# Designing a minibinder for a Pedobacter DUF4402 protein

How does a small protein hold on to a site built largely from β-strands? Strand edges need backbone hydrogen-bond partners, while the nonpolar side chains between them need shelter from water. A DUF4402 domain-containing protein from Pedobacter poses both problems at once.

Target sequence: MKYLYLSILFFCFFIRTNAQPAAPSPCTALGTEARNKLTVVSEGTLNFTLGTLNSFETGQTYSNNIRLNVLSRDSKYRVYVAAELSLAGSPSTAIPLTNFQVQTALVGTNPQNRITVSNLTLSGAYQQFVQRTNVTGTAADVFDLTVKLSGMNTYTQAPGNYILKFHYRLCHY

Starting binder, 71 residues: MTEIRVTLASPRTLFRQVVAAFDANKGRKPSAAESADANARLIRIIEGSGDPELLRRAKEFYELYKRAASQ

Predicted starting complex, target first:
Amino acid sequence: MKYLYLSILFFCFFIRTNAQPAAPSPCTALGTEARNKLTVVSEGTLNFTLGTLNSFETGQTYSNNIRLNVLSRDSKYRVYVAAELSLAGSPSTAIPLTNFQVQTALVGTNPQNRITVSNLTLSGAYQQFVQRTNVTGTAADVFDLTVKLSGMNTYTQAPGNYILKFHYRLCHY
Amino acid sequence: MTEIRVTLASPRTLFRQVVAAFDANKGRKPSAAESADANARLIRIIEGSGDPELLRRAKEFYELYKRAASQ
Repeated sequence: MKYLYLSILFFCFFIRTNAQPAAPSPCTALGTEARNKLTVVSEGTLNFTLGTLNSFETGQTYSNNIRLNVLSRDSKYRVYVAAELSLAGSPSTAIPLTNFQVQTALVGTNPQNRITVSNLTLSGAYQQFVQRTNVTGTAADVFDLTVKLSGMNTYTQAPGNYILKFHYRLCHY
Repeated sequence: MTEIRVTLASPRTLFRQVVAAFDANKGRKPSAAESADANARLIRIIEGSGDPELLRRAKEFYELYKRAASQ
């Protein structure tokens, strides 16, 4: 009986370490797009080009090429982001996601301190970076994202072209 | 969804830049500190890449700059 319980614990641990990241909780999606929607307003294929020694050793920052609009007129909300990084043709030694950071800025006023923004080190799991404790009005909340890649002075990462994808999730709570 | 492209230069490209930055001294003799810094960077590039051709080239570069620094 005791050893069966321990075996179940080890099995659950292995399952948890191999499982895909879970959706953030609580997370309710409202299906009314006219009133509740996250939009990427200015997007970019941003290019981090680490083509120089200085950029490799000190990192690179890309300011404000990502702008998000959030309408949430029926509920308070949170915004989450998950990242994935791939190297075209080979998944060998990639840049770790932890070398990437996102800084979030609210554009405009913060109504009565209802909006909290957070800076993140990226992860494959969804992480919260915006919370609002009430509904929006008819105007969307606007956020500018700054992406930073920290320096890499060991030169162990495979050269080539990587694609970093952000997956956003608007959640109501 | 947002997509960001990240491009990393090859170790051979970075090696060439160390050499080129050293040569951009516009004919003046490099200091011992400048030579040591260049060598430390080349060593890190070689160790990270594992490219034996870069090791051979770095030995040649070191001998050239050691001679230049002593003049």

All structures and binding outcomes here are computed predictions, and none comes from an experiment. Each mutant is compared with the reference, the best design so far, and its replacements are carried forward only if it becomes the new reference.

## The binder's strand and its flanking loops

Problem: What does M1G do at the binder's N-terminus?

Solution: Predicted affinity is essentially unchanged. Met1 rests against target Lys165 and His167, whereas glycine only grazes target Val40, Glu43, Phe166 and Tyr168. The methionine side chain seems dispensable.

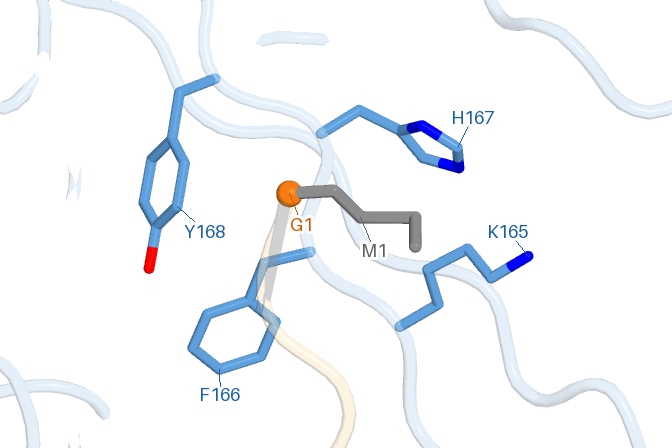
M1G beside target Lys165, Phe166, His167 and Tyr168, with the old side chain gray, the new one orange and target residues blue. Here and below, any dashes link polar atoms that lie close in one sampled model; the discussion ignores those that don't recur across predictions.

Problem: How does R5T, midway along the strand, fare?

Solution: The mutant ranks lower. Threonine keeps the backbone hydrogen bonds to target Leu46 and Phe48 but lacks arginine's contact with target Thr45, which may matter in this reference.

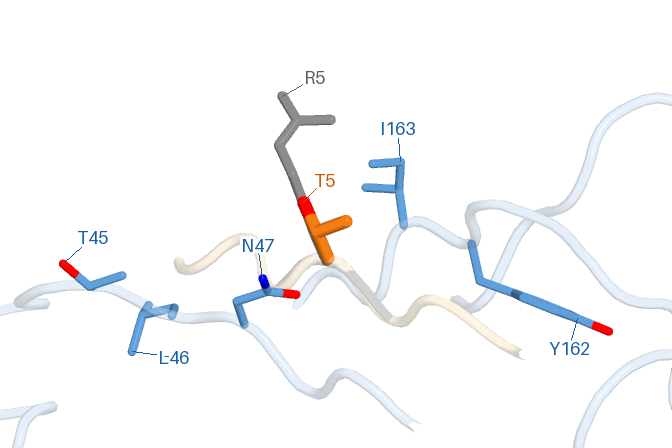
R5T near target Thr45, Leu46 and Asn47.

Problem: What about alanine at the same position, R5A?

Solution: This is a predicted loss. The mutant cannot be placed reliably, so its contacts are unknown. Alanine's short reach and low preference for strands are possible causes.

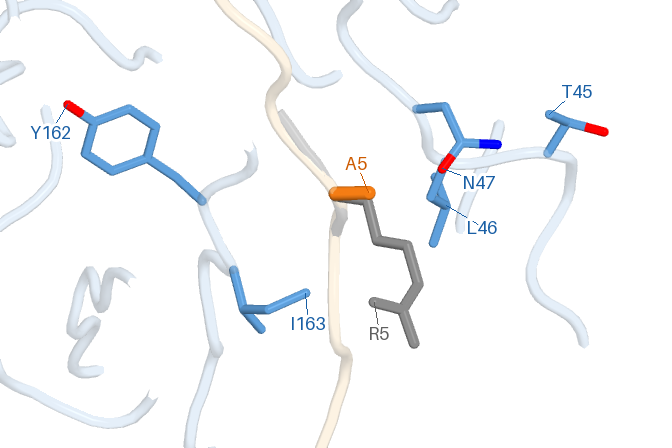
R5A near target Thr45, Leu46 and Asn47.

Problem: What follows from L8H, at the strand's end?

Solution: The modelled interaction gets weaker, and the binding arrangement becomes uncertain. Leu8 nestles among target Leu50, Phe56, Ile95, Met152 and Tyr162, nonpolar surroundings that probably suit histidine's polar ring poorly.

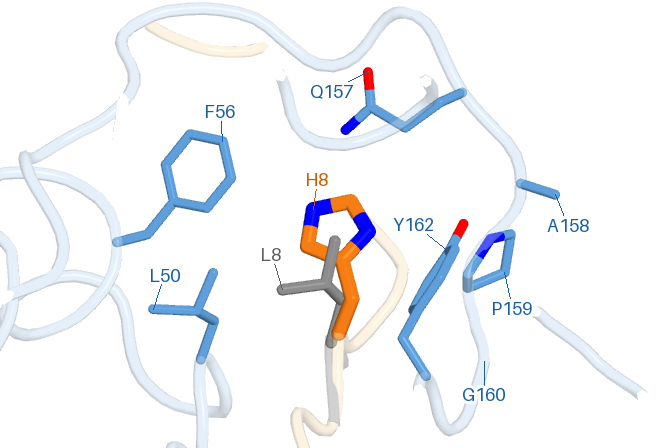
L8H among target Leu50, Phe56 and Tyr162.

Problem: How does A9L affect the loop after the strand?

Solution: Predicted affinity is lower. Leucine touches target Leu50 and Gly51, but alanine's backbone hydrogen bond to that Leu50 disappears, and binder Gln17 stops packing against target Leu53. The added bulk may displace the loop.

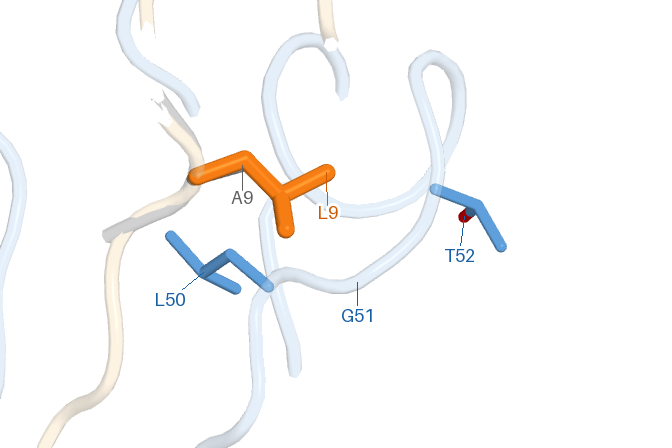
A9L near target Leu50, Gly51 and Thr52, with the old binder overlaid on the new pose.

Problem: What does T2I do at the start of the strand?

Solution: The predicted effect is neutral. Isoleucine gives up threonine's hydrogen bond to target Tyr168, reaches target Val40 and Ser42, and retains the backbone bond to target Phe166. New packing may offset the missing polar bond.

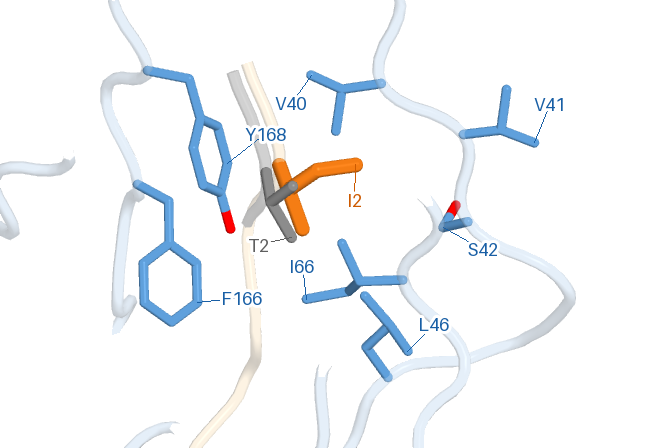
T2I among target Val40, Ser42, Ile66, Phe166 and Tyr168.

## The helices and the strand's central stretch

Problem: What comes of S31A, in the binder's second helix?

Solution: It brings a predicted gain and becomes the reference. Neither residue contacts the target steadily. Elsewhere, binder Leu8 and Ala9 engage target Tyr155, while some contacts with target Leu53 and Pro159 lapse. Alanine may stabilize the helix, but the contacts give no direct explanation.

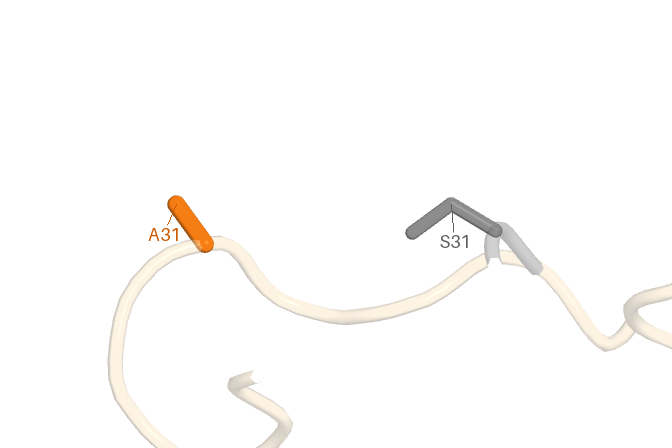
S31A with the old binder overlaid on the new pose and no target residue near enough to draw.

Problem: How does T7D, a negative charge in the strand, fare?

Solution: The predicted effect is negative. Hydrogen bonds to target Phe48, Leu50 and Asn161 survive, but packing against target Thr49 does not. Threonine's branched side chain probably supports both that contact and the strand shape better than aspartate.

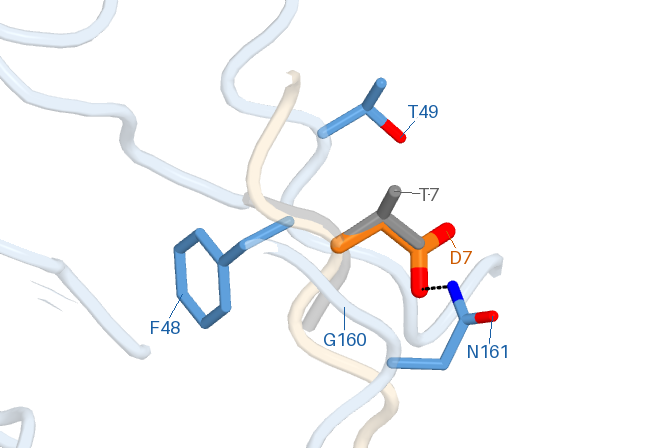
T7D beside target Phe48, Thr49 and Asn161.

Problem: What happens with E3N in the strand, A9M in the loop and L14V in the first helix together?

Solution: The predicted loss is large, with no dependable placement. In the reference, Glu3 forms a salt bridge with target Lys165, Ala9 hydrogen-bonds to target Leu50 and Tyr155, and Leu14 meets target Thr52, Phe56 and Tyr155. Lost charge, loop crowding and shorter reach could each contribute, and cannot be separated here.

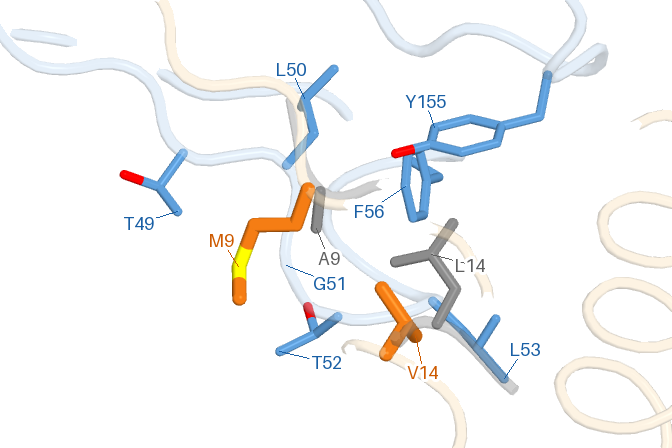
A9M and L14V near target Leu50, Thr52, Phe56 and Tyr155.

Problem: What does an aromatic ring in the strand, V6Y, do?

Solution: The mutant ranks lower. Tyrosine retains valine's contacts with target Phe48 and Phe100 and adds packing against target Ile95, Tyr162 and Leu164. Those contacts do not explain the loss; crowding or burial of the hydroxyl might.

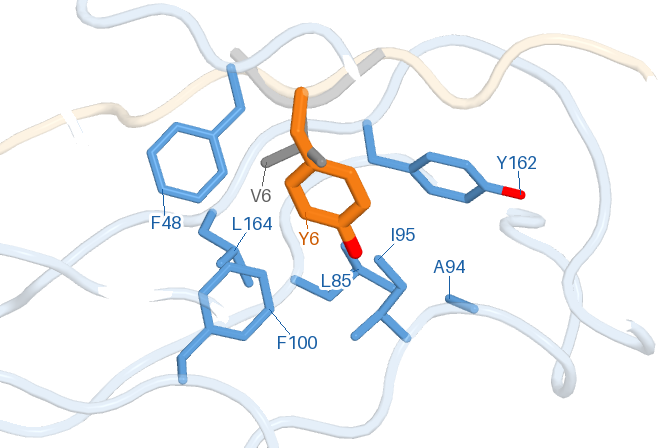
V6Y among target Phe48, Ile95, Phe100, Tyr162 and Leu164.

Problem: And an aromatic ring in the first helix, L14F?

Solution: The modelled interaction gets stronger, so Phe14 joins Ala31 in the reference. The ring keeps leucine's contacts with target Thr52, Phe56 and Tyr155 and extends to target Gly51 and Leu53. Its broad face probably covers this patch more fully.

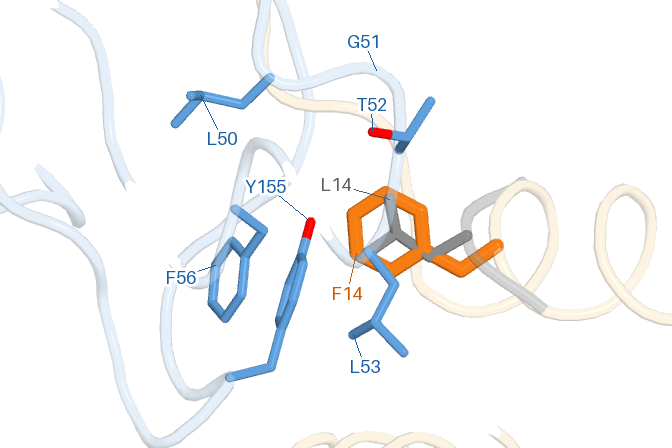
L14F against target Gly51, Thr52, Leu53, Phe56 and Tyr155.

Problem: Back in the strand, what is the effect of I4F?

Solution: The mutant ranks about level and is not kept. Both side chains lie among target Leu46, Phe48, Val147, Leu164 and Phe166. The ring also reaches target Ile66, while binder Thr2 loses packing against target Phe166, perhaps an even trade.

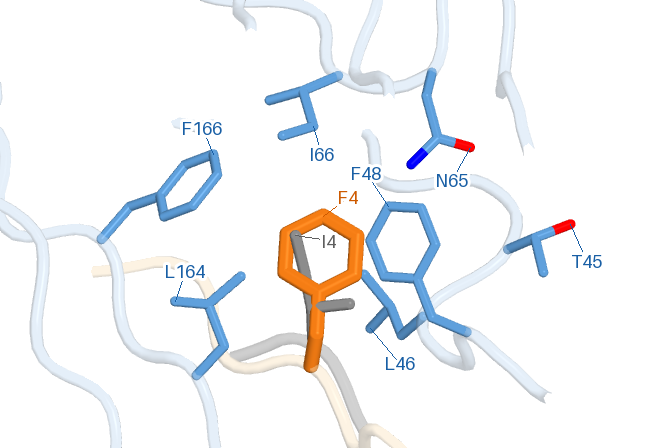
I4F among target Leu46, Phe48, Ile66, Leu164 and Phe166.

Problem: What if I4F and R5T are combined with V18I, in the first helix?

Solution: Predicted affinity is higher, and all three enter the reference. Phe4 again reaches target Ile66, Thr5 preserves the backbone bonds, and Ile18 brushes target Leu53 where Val18 has no steady contact. Arg5 already lacks its contact with target Thr45 in the outgoing reference, so replacing it may now cost less. No single replacement can be credited.

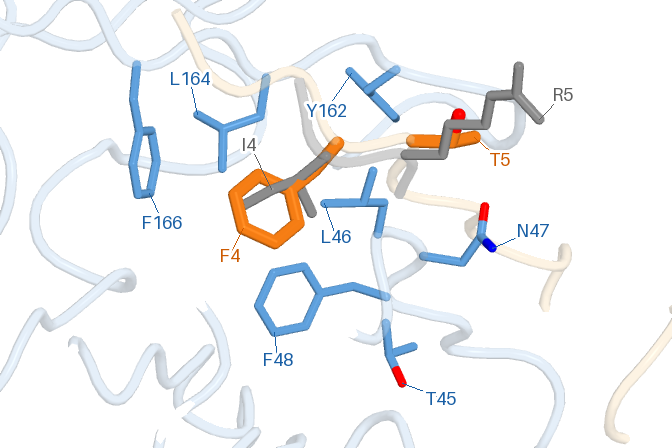
I4F and R5T near target Thr45, Leu46, Phe48 and Phe166.

## The nonpolar contacts and the scaffold behind them

Problem: How do V6D and L8N in the strand fare alongside E34D in the second helix?

Solution: The modelled interaction gets much weaker, leaving no trustworthy pose. In the reference, Val6 touches target Phe48 and Phe100, Leu8 touches target Leu50, Phe56 and Tyr162 among others, and Glu34 has no lasting target contact. Polar groups at the two nonpolar sites are the likely problem, though the replacements are not tested separately.

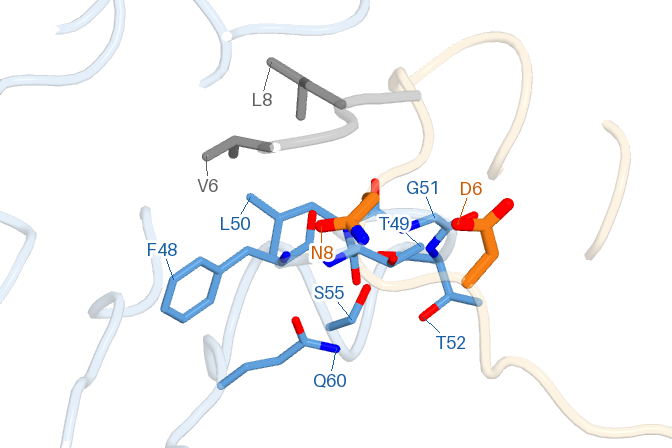
V6D and L8N with target Phe48, Thr49, Leu50 and Gly51, the mutant overlaid on the earlier design's pose.

Problem: What does N39M do in the second helix?

Solution: The predicted effect is positive, making this the reference. Neither asparagine nor methionine holds a target contact, so the interface does not explain the result. Better packing within the binder is one possibility.

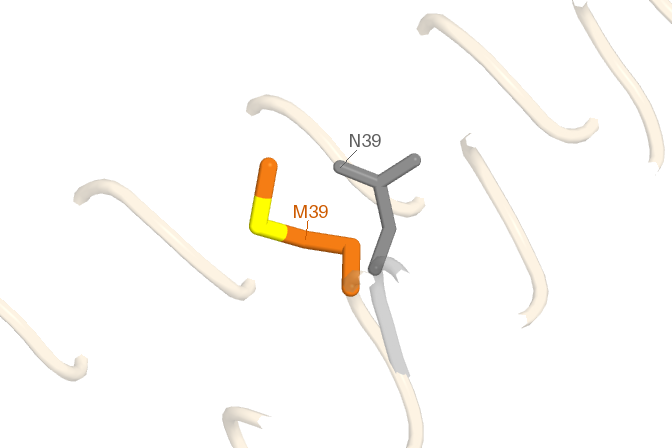
N39M, with no target residue near enough to draw.

Problem: How does F14I, in the first helix, compare?

Solution: It is a predicted loss. Isoleucine keeps target Thr52 and Leu53 but loses the ring's contacts with target Gly51, Phe56 and Tyr155. As with leucine, a smaller side chain appears to cover this patch less well.

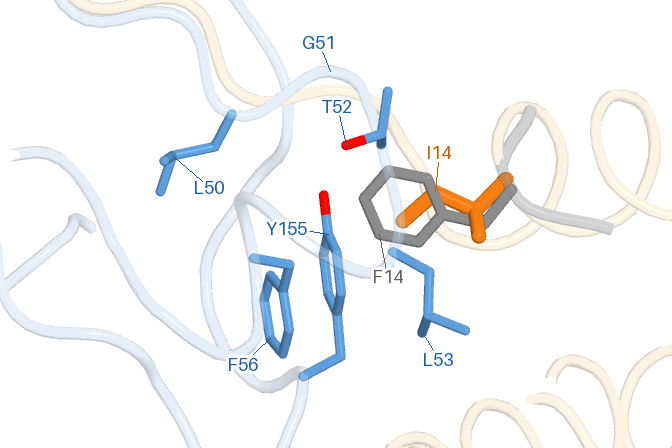
F14I near target Gly51, Thr52, Leu53, Phe56 and Tyr155.

## The whole interface

The best design carries I4F, R5T, L14F, V18I, S31A and N39M. It ranks far higher than the start, and its interface is predicted with confidence.

Final sequence: MTEFTVTLASPRTFFRQIVAAFDANKGRKPAAAESADAMARLIRIIEGSGDPELLRRAKEFYELYKRAASQ

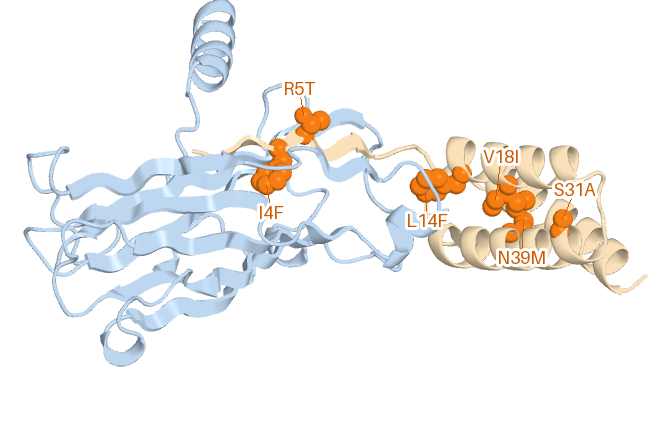
The final complex, with the target pale blue, the binder pale orange and side chains that differ from the start as orange spheres.

The predictions favor a binder strand whose backbone pairs on both sides, with target Leu46 to Leu50 and target Gly160 to Phe166. Its packing face should be nonpolar: isoleucine or phenylalanine at binder position 4, compact valine at 6 and leucine at 8. Threonine suits position 7 and small alanine suits 9. Positions 1 and 2 tolerate the replacements tried, while threonine at 5 depends on context.

Beyond the strand, the predictions favor phenylalanine at binder position 14, spanning target Leu53, Phe56 and Tyr155. Binder Ile45 shares that patch and binder Arg41 forms a salt bridge with target Glu57, though neither is varied here. Binder Ala31 and Met39 are favored without steady target contacts. The predictions argue against polar residues at 6 and 8, tyrosine at 6, aspartate at 7, bulk at 9 and smaller side chains at 14.